A minibinder against an LpdD-like protein from Turicibacter

We started with a 67-residue minibinder, set against an LpdD-like chaperone-like domain-containing protein from Turicibacter, possibly just one domain of it.

The target: MMQLSKLFHQHTISVKIQEIGNDLNICIFGGDEPHIGAVALGIPITLPHDPLTQTSSVSLMTVPGHKEDEFALRVARQLAKQLNKVIVVSCGIHIQDIKKEEIFQLSELLDDIINELLSVLA

The starting design: VNFNFLFQKEGTVKVQIVTKDGDTYDFFYPSGPDRMPQGYLYDYKNKKLYKDKEAYKKFKEAKKRAR

Backbone model:
């Protein structure tokens, strides 16, 4: 089992990775009162008309009133595509009174986390 | 000793590995494209800290044992 963490201001954003055979079950959590807001399933796909192009199909389930859906979607899409694995992502990040600029900064941190995950899991 | 103080700098990545045998390692390294092989790995079983090149070597070994 592996867990990766990075700081976002006074908060820790963590990713726990569990292997299920060749596939990955991933939990992203952090903030002051974390709870699951979204779940995404990423499936790698090779396009039939362009076998050199690998992409992914993503299914998303959301809890109403939460914004983790974009984060879960992005992680599942990129990891499934780049690792050629089935990826499940549960995401629960809650930061009370988060501002619009901070949402953008958190989105940038998640891009950094994706890159570190790809490096560690390769 | 609490090595979480190493994680208090933004830009530091913390990776924890628990092997199949139940051994735990914390690996701390700076993220970024121009980093030297800098990092710290703490072995909780033996209470031993590895630095830089030795930390990366131990991290690779721990990853194999976690599979």
């Amino acid at each position: 089992m592996m867990q990766l963490s990075k700081l976002f201001h006074q908060h820790t954003i963590s990713v726990k990775i569990q292997e299920i055979g060749n596939d990955l079950n991933i939990c992203i959590f952090g903030g002051d009162e974390p709870h699951i807001g979204a779940v995404a399933l990423g499936i790698p796909i090779t396009l039939p008309h362009d076998p050199l192009t690998q992409t992914s199909s993503v299914s998303l389930m959301t809890v109403p009133g939460h914004k983790e859906d974009e984060f879960a979607l992005r992680v599942a899409r990129q990891l499934a595509k780049q690792l050629n694995k089935v990826i499940v992502v549960s995401c629960g990040i809650h930061i009370q009174d988060i501002k619009k600029e901070e949402i953008f900064q958190l989105s940038e941190l998640l891009d950094d986390i994706i890159n570190e995950l790809l490096s560690v899991l390769a | 000793v609490n090595f979480n103080f190493l994680f208090q700098k933004e830009g530091t990545v913390k990776v924890q590995i628990v092997t199949k045998d139940g051994d735990t390692y914390d690996f701390f390294y700076p993220s970024g494209p121009d980093r030297m092989p800098q990092g710290y790995l703490y072995d909780y079983k033996n209470k031993k800290l590895y630095k830089d090149k030795e930390a990366y070597k131990k991290f690779k070994e721990a990853k194999k044992r976690a599979r």

The binder laid its first strand along the target's N-terminal strand, its K14, Q16 and V18 making backbone hydrogen bonds to target S5, Q3 and M1. Between these, binder V13, V15 and I17 covered the surface around target L4 and M2. Binder F7 and E10 met the far end of the target strand, while binder Y29 and F59 rested against a target helix at E116 and V120.

Every structure and binding outcome here was computed, and nothing was measured. Each trial changed the incumbent, the best design up to then.

Trial 1. Had the binder taken on Q8N and I17M, the predicted result would have been a large loss of binding. Its loop residue Q8 had grazed target L7, and its strand residue I17 had leaned on target M2. The variant could not be placed reliably. Flexible methionine may have supported the strand less well than branched isoleucine, but neither change was tested alone.

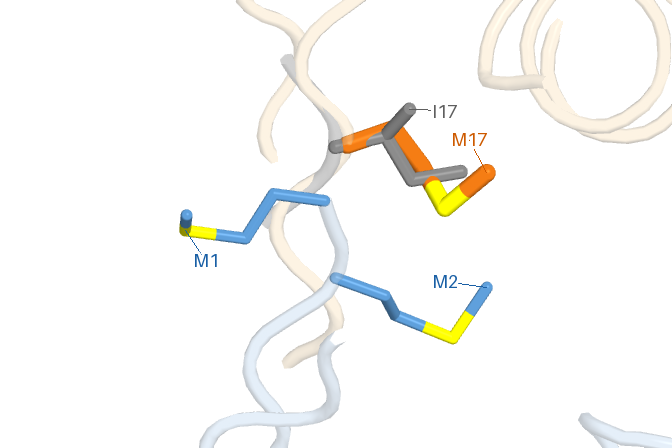
I17M laid onto the earlier pose by target M1 and M2, with the old side chain gray, the new one orange and target residues blue. Here and below, any dashes link polar atoms that lie close in one sampled model; the discussion ignores those that don't recur across predictions.

Trial 2. Of the incumbent and an E10Y variant, the better predicted binder was the incumbent, by far. Binder E10, in a loop, had hydrogen-bonded to the backbone of target H9, and with tyrosine no dependable pose emerged. The bulky ring probably could not reproduce the glutamate's polar contact.

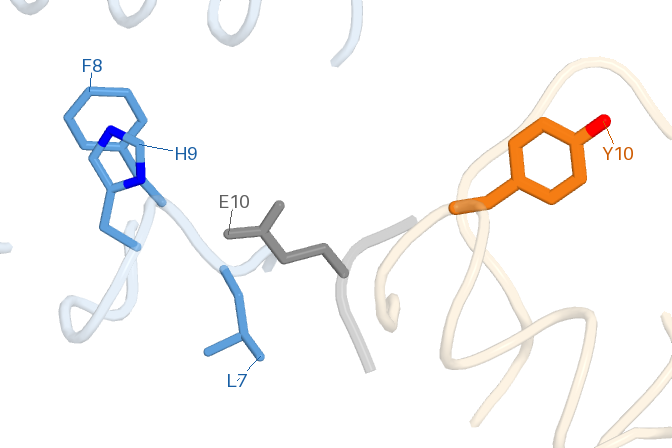
E10Y laid onto the earlier pose, with target L7, F8 and H9.

Trial 3. The V13L and K14M changes together hurt predicted binding badly. In the binder's strand, V13 had nestled among target L4, K6 and E116, and K14 had paired with target S5. The variant's position was uncertain. Leucine may have crowded the site, or the lysine may have been missed.

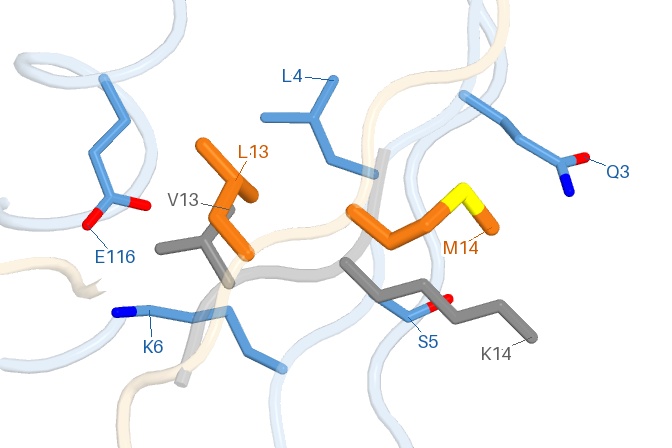
V13L and K14M beside target Q3, L4, S5, K6 and E116.

Trial 4. The outcome of E10Y with K14Q was a predicted loss of binding. Neither the loop's bond to target H9 nor the strand's bond to target S5 could be confirmed, since the pose was unreliable. The loss was milder than with E10Y alone, which the contacts did not explain.

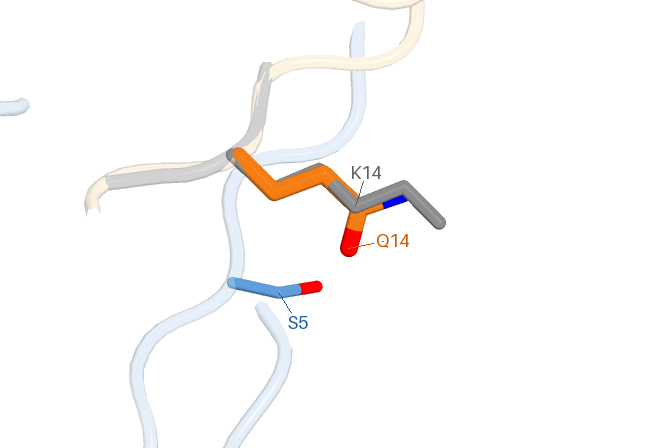
K14Q laid onto the earlier pose, next to target S5.

Trial 5. Had the binder adopted K14E alone, its predicted binding would have fallen sharply. The model found no trustworthy arrangement. Binder K14 had held target S5 through its backbone, which glutamate could do too, so we can only infer that the charge reversal disturbed the binder's fold or its approach.

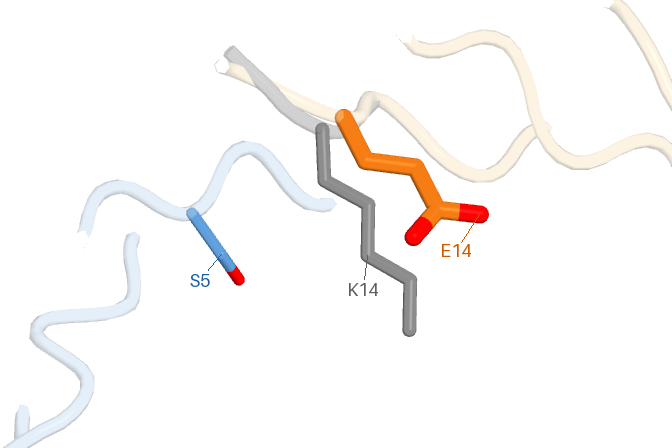
K14E laid onto the earlier pose, next to target S5.

Trial 6. Between the incumbent and a V13T variant, the prediction favored the variant, which became the incumbent. Threonine kept valine's contacts with target L4, K6 and E116 and added hydrogen bonds to K6 and E116. It has nearly valine's shape but carries a hydroxyl, which seemed to suit this partly greasy, partly charged spot. Elsewhere, binder F7 let go of target S5, K6 and L7, binder Q8 and E10 settled against target L7, and binder M36 reached target S119.

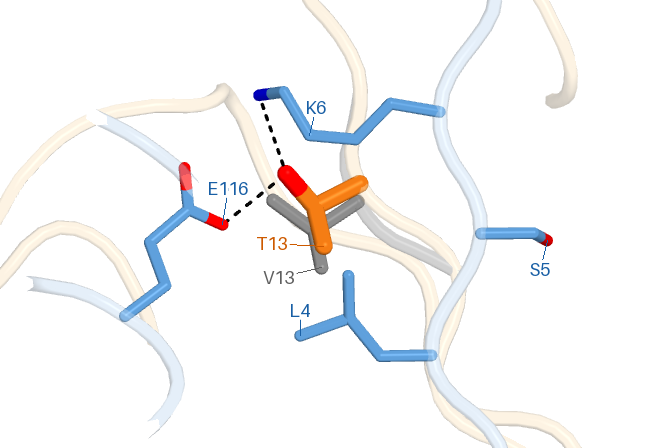
V13T among target L4, S5, K6 and E116.

Trial 7. The E10F and V15R changes hurt predicted binding. Binder E10 had engaged target L7 and H9, and binder V15 had covered target M2 and L4. Now the pose shifted: binder F10 met target P48 and S57, while binder R15 lay against target L60 and formed salt bridges with target D69 and E70. Arginine was plausibly a poor match for the original hydrophobic patch, though the phenylalanine may have shared the blame.

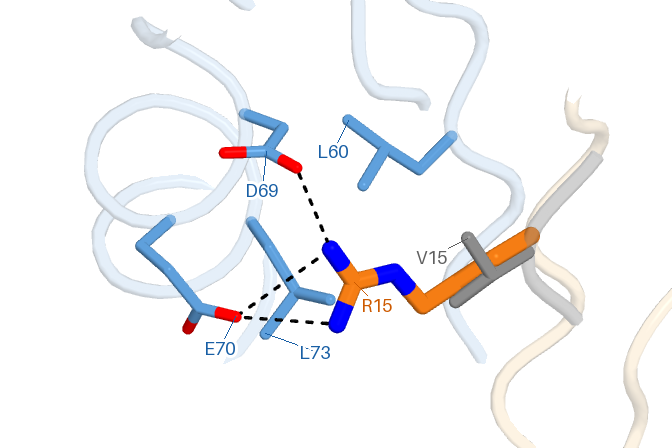
V15R with the old binder laid onto the new pose, near target L60, D69, E70 and L73.

Trial 8. The outcome of K9R with R67Q was weaker predicted binding. Binder position 9, in a loop, only brushed target L7 before and after, and the binder's last residue lost its faint touch on target E19. Binder G32 also lost a backbone bond to target E116, and binder M36 left target S119 and V120. How such peripheral changes loosened the hold on the helix was unclear.

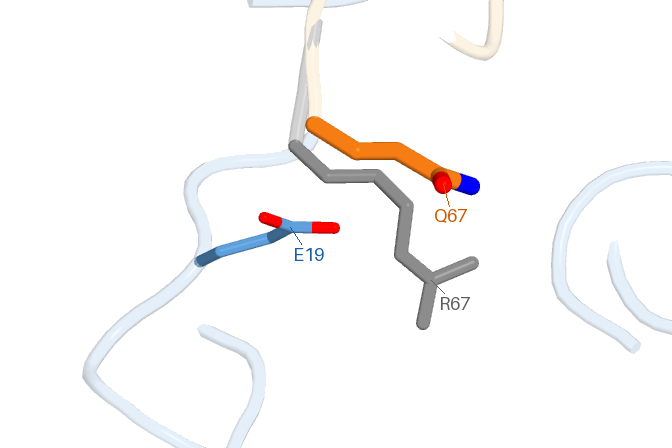
R67Q near target E19.

Trial 9. Had the binder taken Q16D, a large loss of binding would have been expected. Its Q16 had paired backbone to backbone with target Q3, and the variant had no credible pose. Aspartate is a poor strand former, which offered one possible reason.

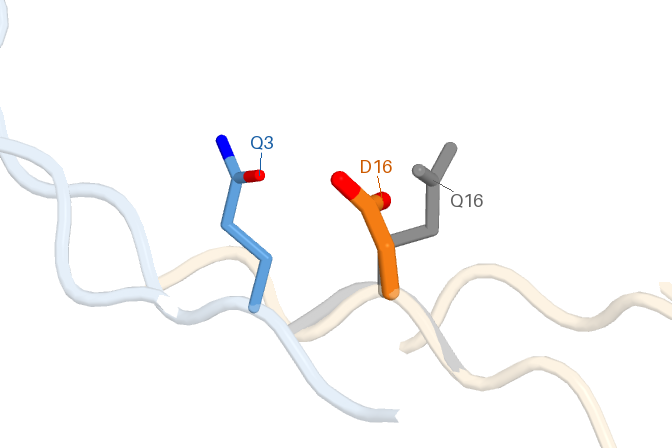
Q16D beside target Q3.

Trial 10. Of the incumbent and a Q16V variant, the incumbent was predicted to bind far better. Again the pairing with target Q3 gave way to an uncertain pose. Valine favors strands, so strand preference could not explain both losses. Perhaps glutamine's long, neutral, polar side chain mattered, though the contacts did not show how.

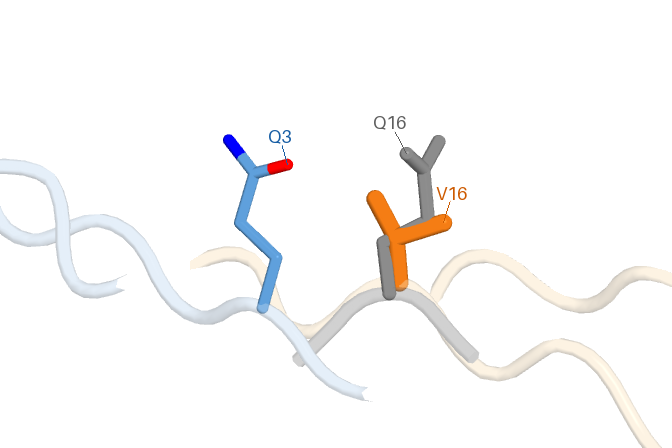
Q16V beside target Q3.

Trial 11. The F59M change greatly hurt modelled binding. F59, on the binder's second helix, had pressed against target V120, and the methionine variant could not be positioned with any certainty. Both residues are hydrophobic, so the ring's breadth and rigidity probably counted, at the interface or within the binder.

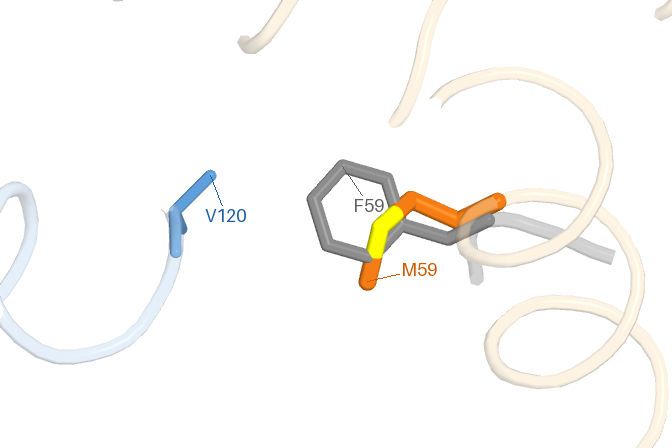
F59M beside target V120.

Trial 12. The outcome of E10P was a predicted drop in binding. Binder E10 had touched target L7 and hydrogen-bonded to target H9, whereas proline, with no polar side chain, kept no lasting contact. Binder F7 returned to target S5, K6 and L7, apparently without making up the difference.

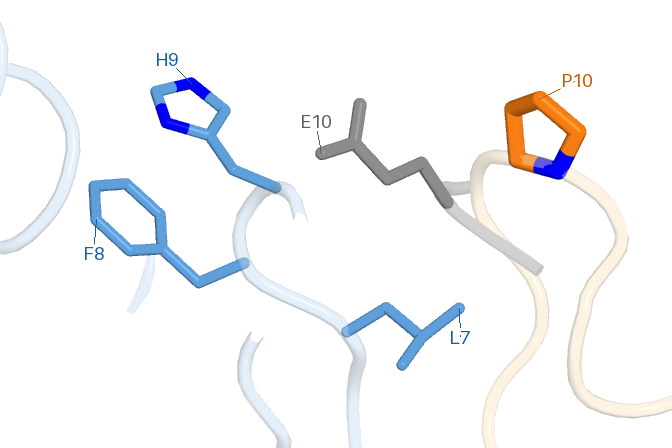
E10P near target L7, F8 and H9.

Trial 13. Had the binder carried E10D, the computed result would have been a severe loss of binding. The contacts with target L7 and H9 gave way to an unreliable pose. Aspartate kept the charge but was one carbon shorter, suggesting that reach mattered here as well as polarity.

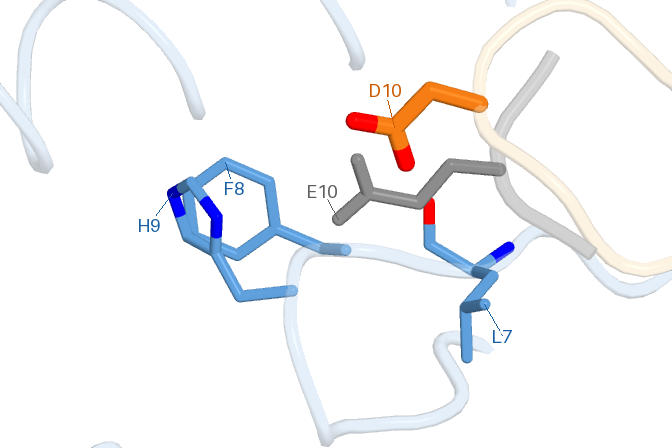
E10D near target L7, F8 and H9.

Trial 14. Between the incumbent and a variant with Q8F and R67Q, the predicted better binder was the variant, by a wide margin, and both changes were kept. Binder Q8 had touched only target L7, but F8 spread across target S5, K6, L7 and T12, the patch binder F7 had covered at the start. Binder Q67 made firmer contact with target E19 than arginine had. Burying the ring was a plausible source of the gain, but the changes were not separated.

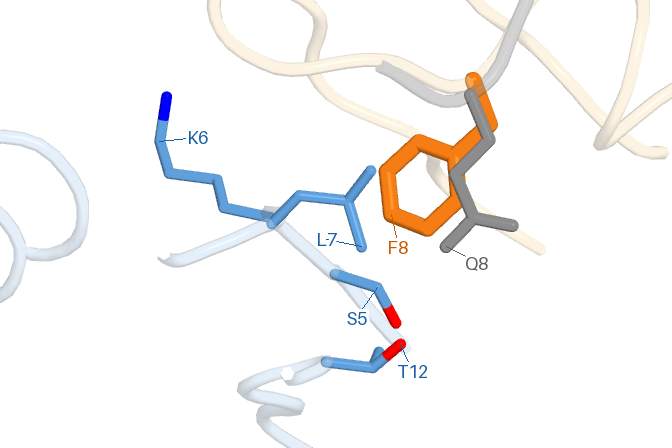
Q8F against target S5, K6, L7 and T12.

Trial 15. The V15I change helped predicted binding and was carried forward. Isoleucine met the same target residues as valine, M2 and L4, while binder K63 lost its contact with target M2. The extra carbon likely filled this hydrophobic patch better while keeping the branched shape that strands favor.

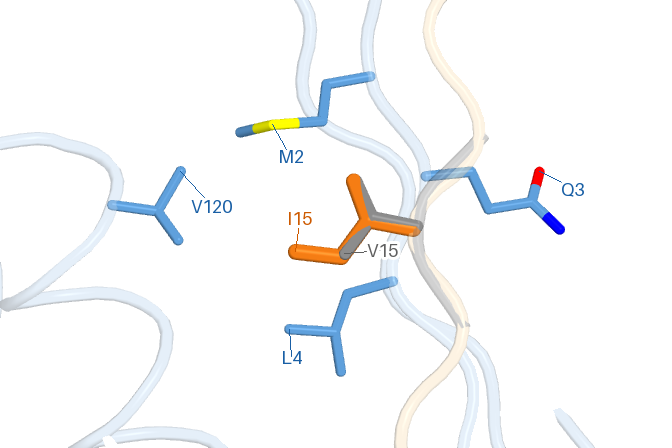
V15I among target M2, Q3, L4 and V120.

Trial 16. The outcome of F8Y with K14F was a large predicted loss of binding. Binder Y8 held none of F8's contacts with target S5, K6, L7 and T12. Binder F14 kept the backbone bond to target S5 and also leaned on that residue. Along the target helix, binder G32, P33 and M36 lost contacts, while binder T13, S31 and K63 gained some. The tyrosine hydroxyl may not have fitted, but removing the lysine could also have contributed.

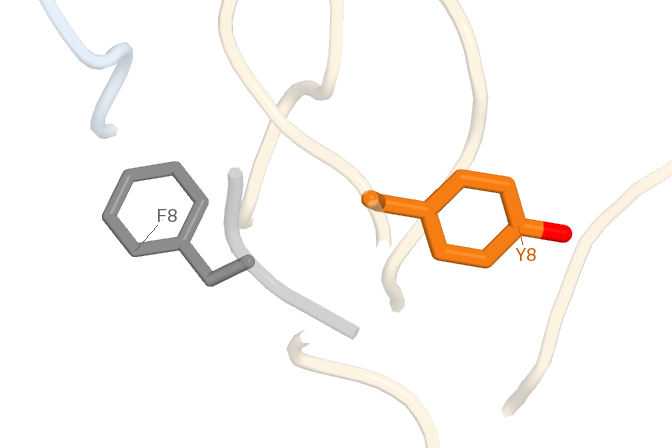
F8Y, with the old binder laid onto the new pose.

The best design was therefore that of trial 15, carrying Q8F, V13T, V15I and R67Q. It had a confidently modelled interface and was predicted to bind far better than the start.

The final design: VNFNFLFFKEGTTKIQIVTKDGDTYDFFYPSGPDRMPQGYLYDYKNKKLYKDKEAYKKFKEAKKRAQ

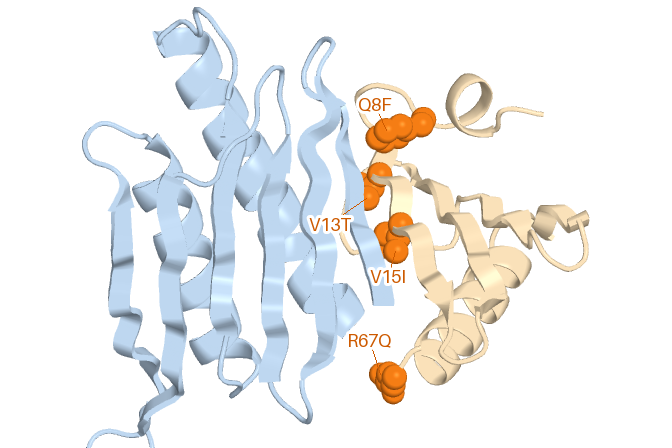
The final complex, with the target pale blue, the binder pale orange and the changed side chains as orange spheres.

So what did this target want? The predictions favored a strand paired with its N-terminal strand through binder positions 14, 16 and 18, keeping lysine at 14 and glutamine at 16 even though their bonds ran through the backbone. They favored a small, branched hydroxyl residue at binder 13, by target K6 and E116, and a branched hydrophobe, isoleucine, at 15, over target M2 and L4. In the binder's loop, the preferred residues were glutamate at 10, reaching target H9, and probably phenylalanine at 8, covering target L7 and T12. On the target's helix, the binder's Y29, G32, P33 and M36 supplied further contacts, with the F59 ring against target V120. The predictions argued against a shorter acid, proline or tyrosine at binder 10, a negative charge at 14, aspartate or valine at 16, methionine at 59 and, less certainly, arginine at 15.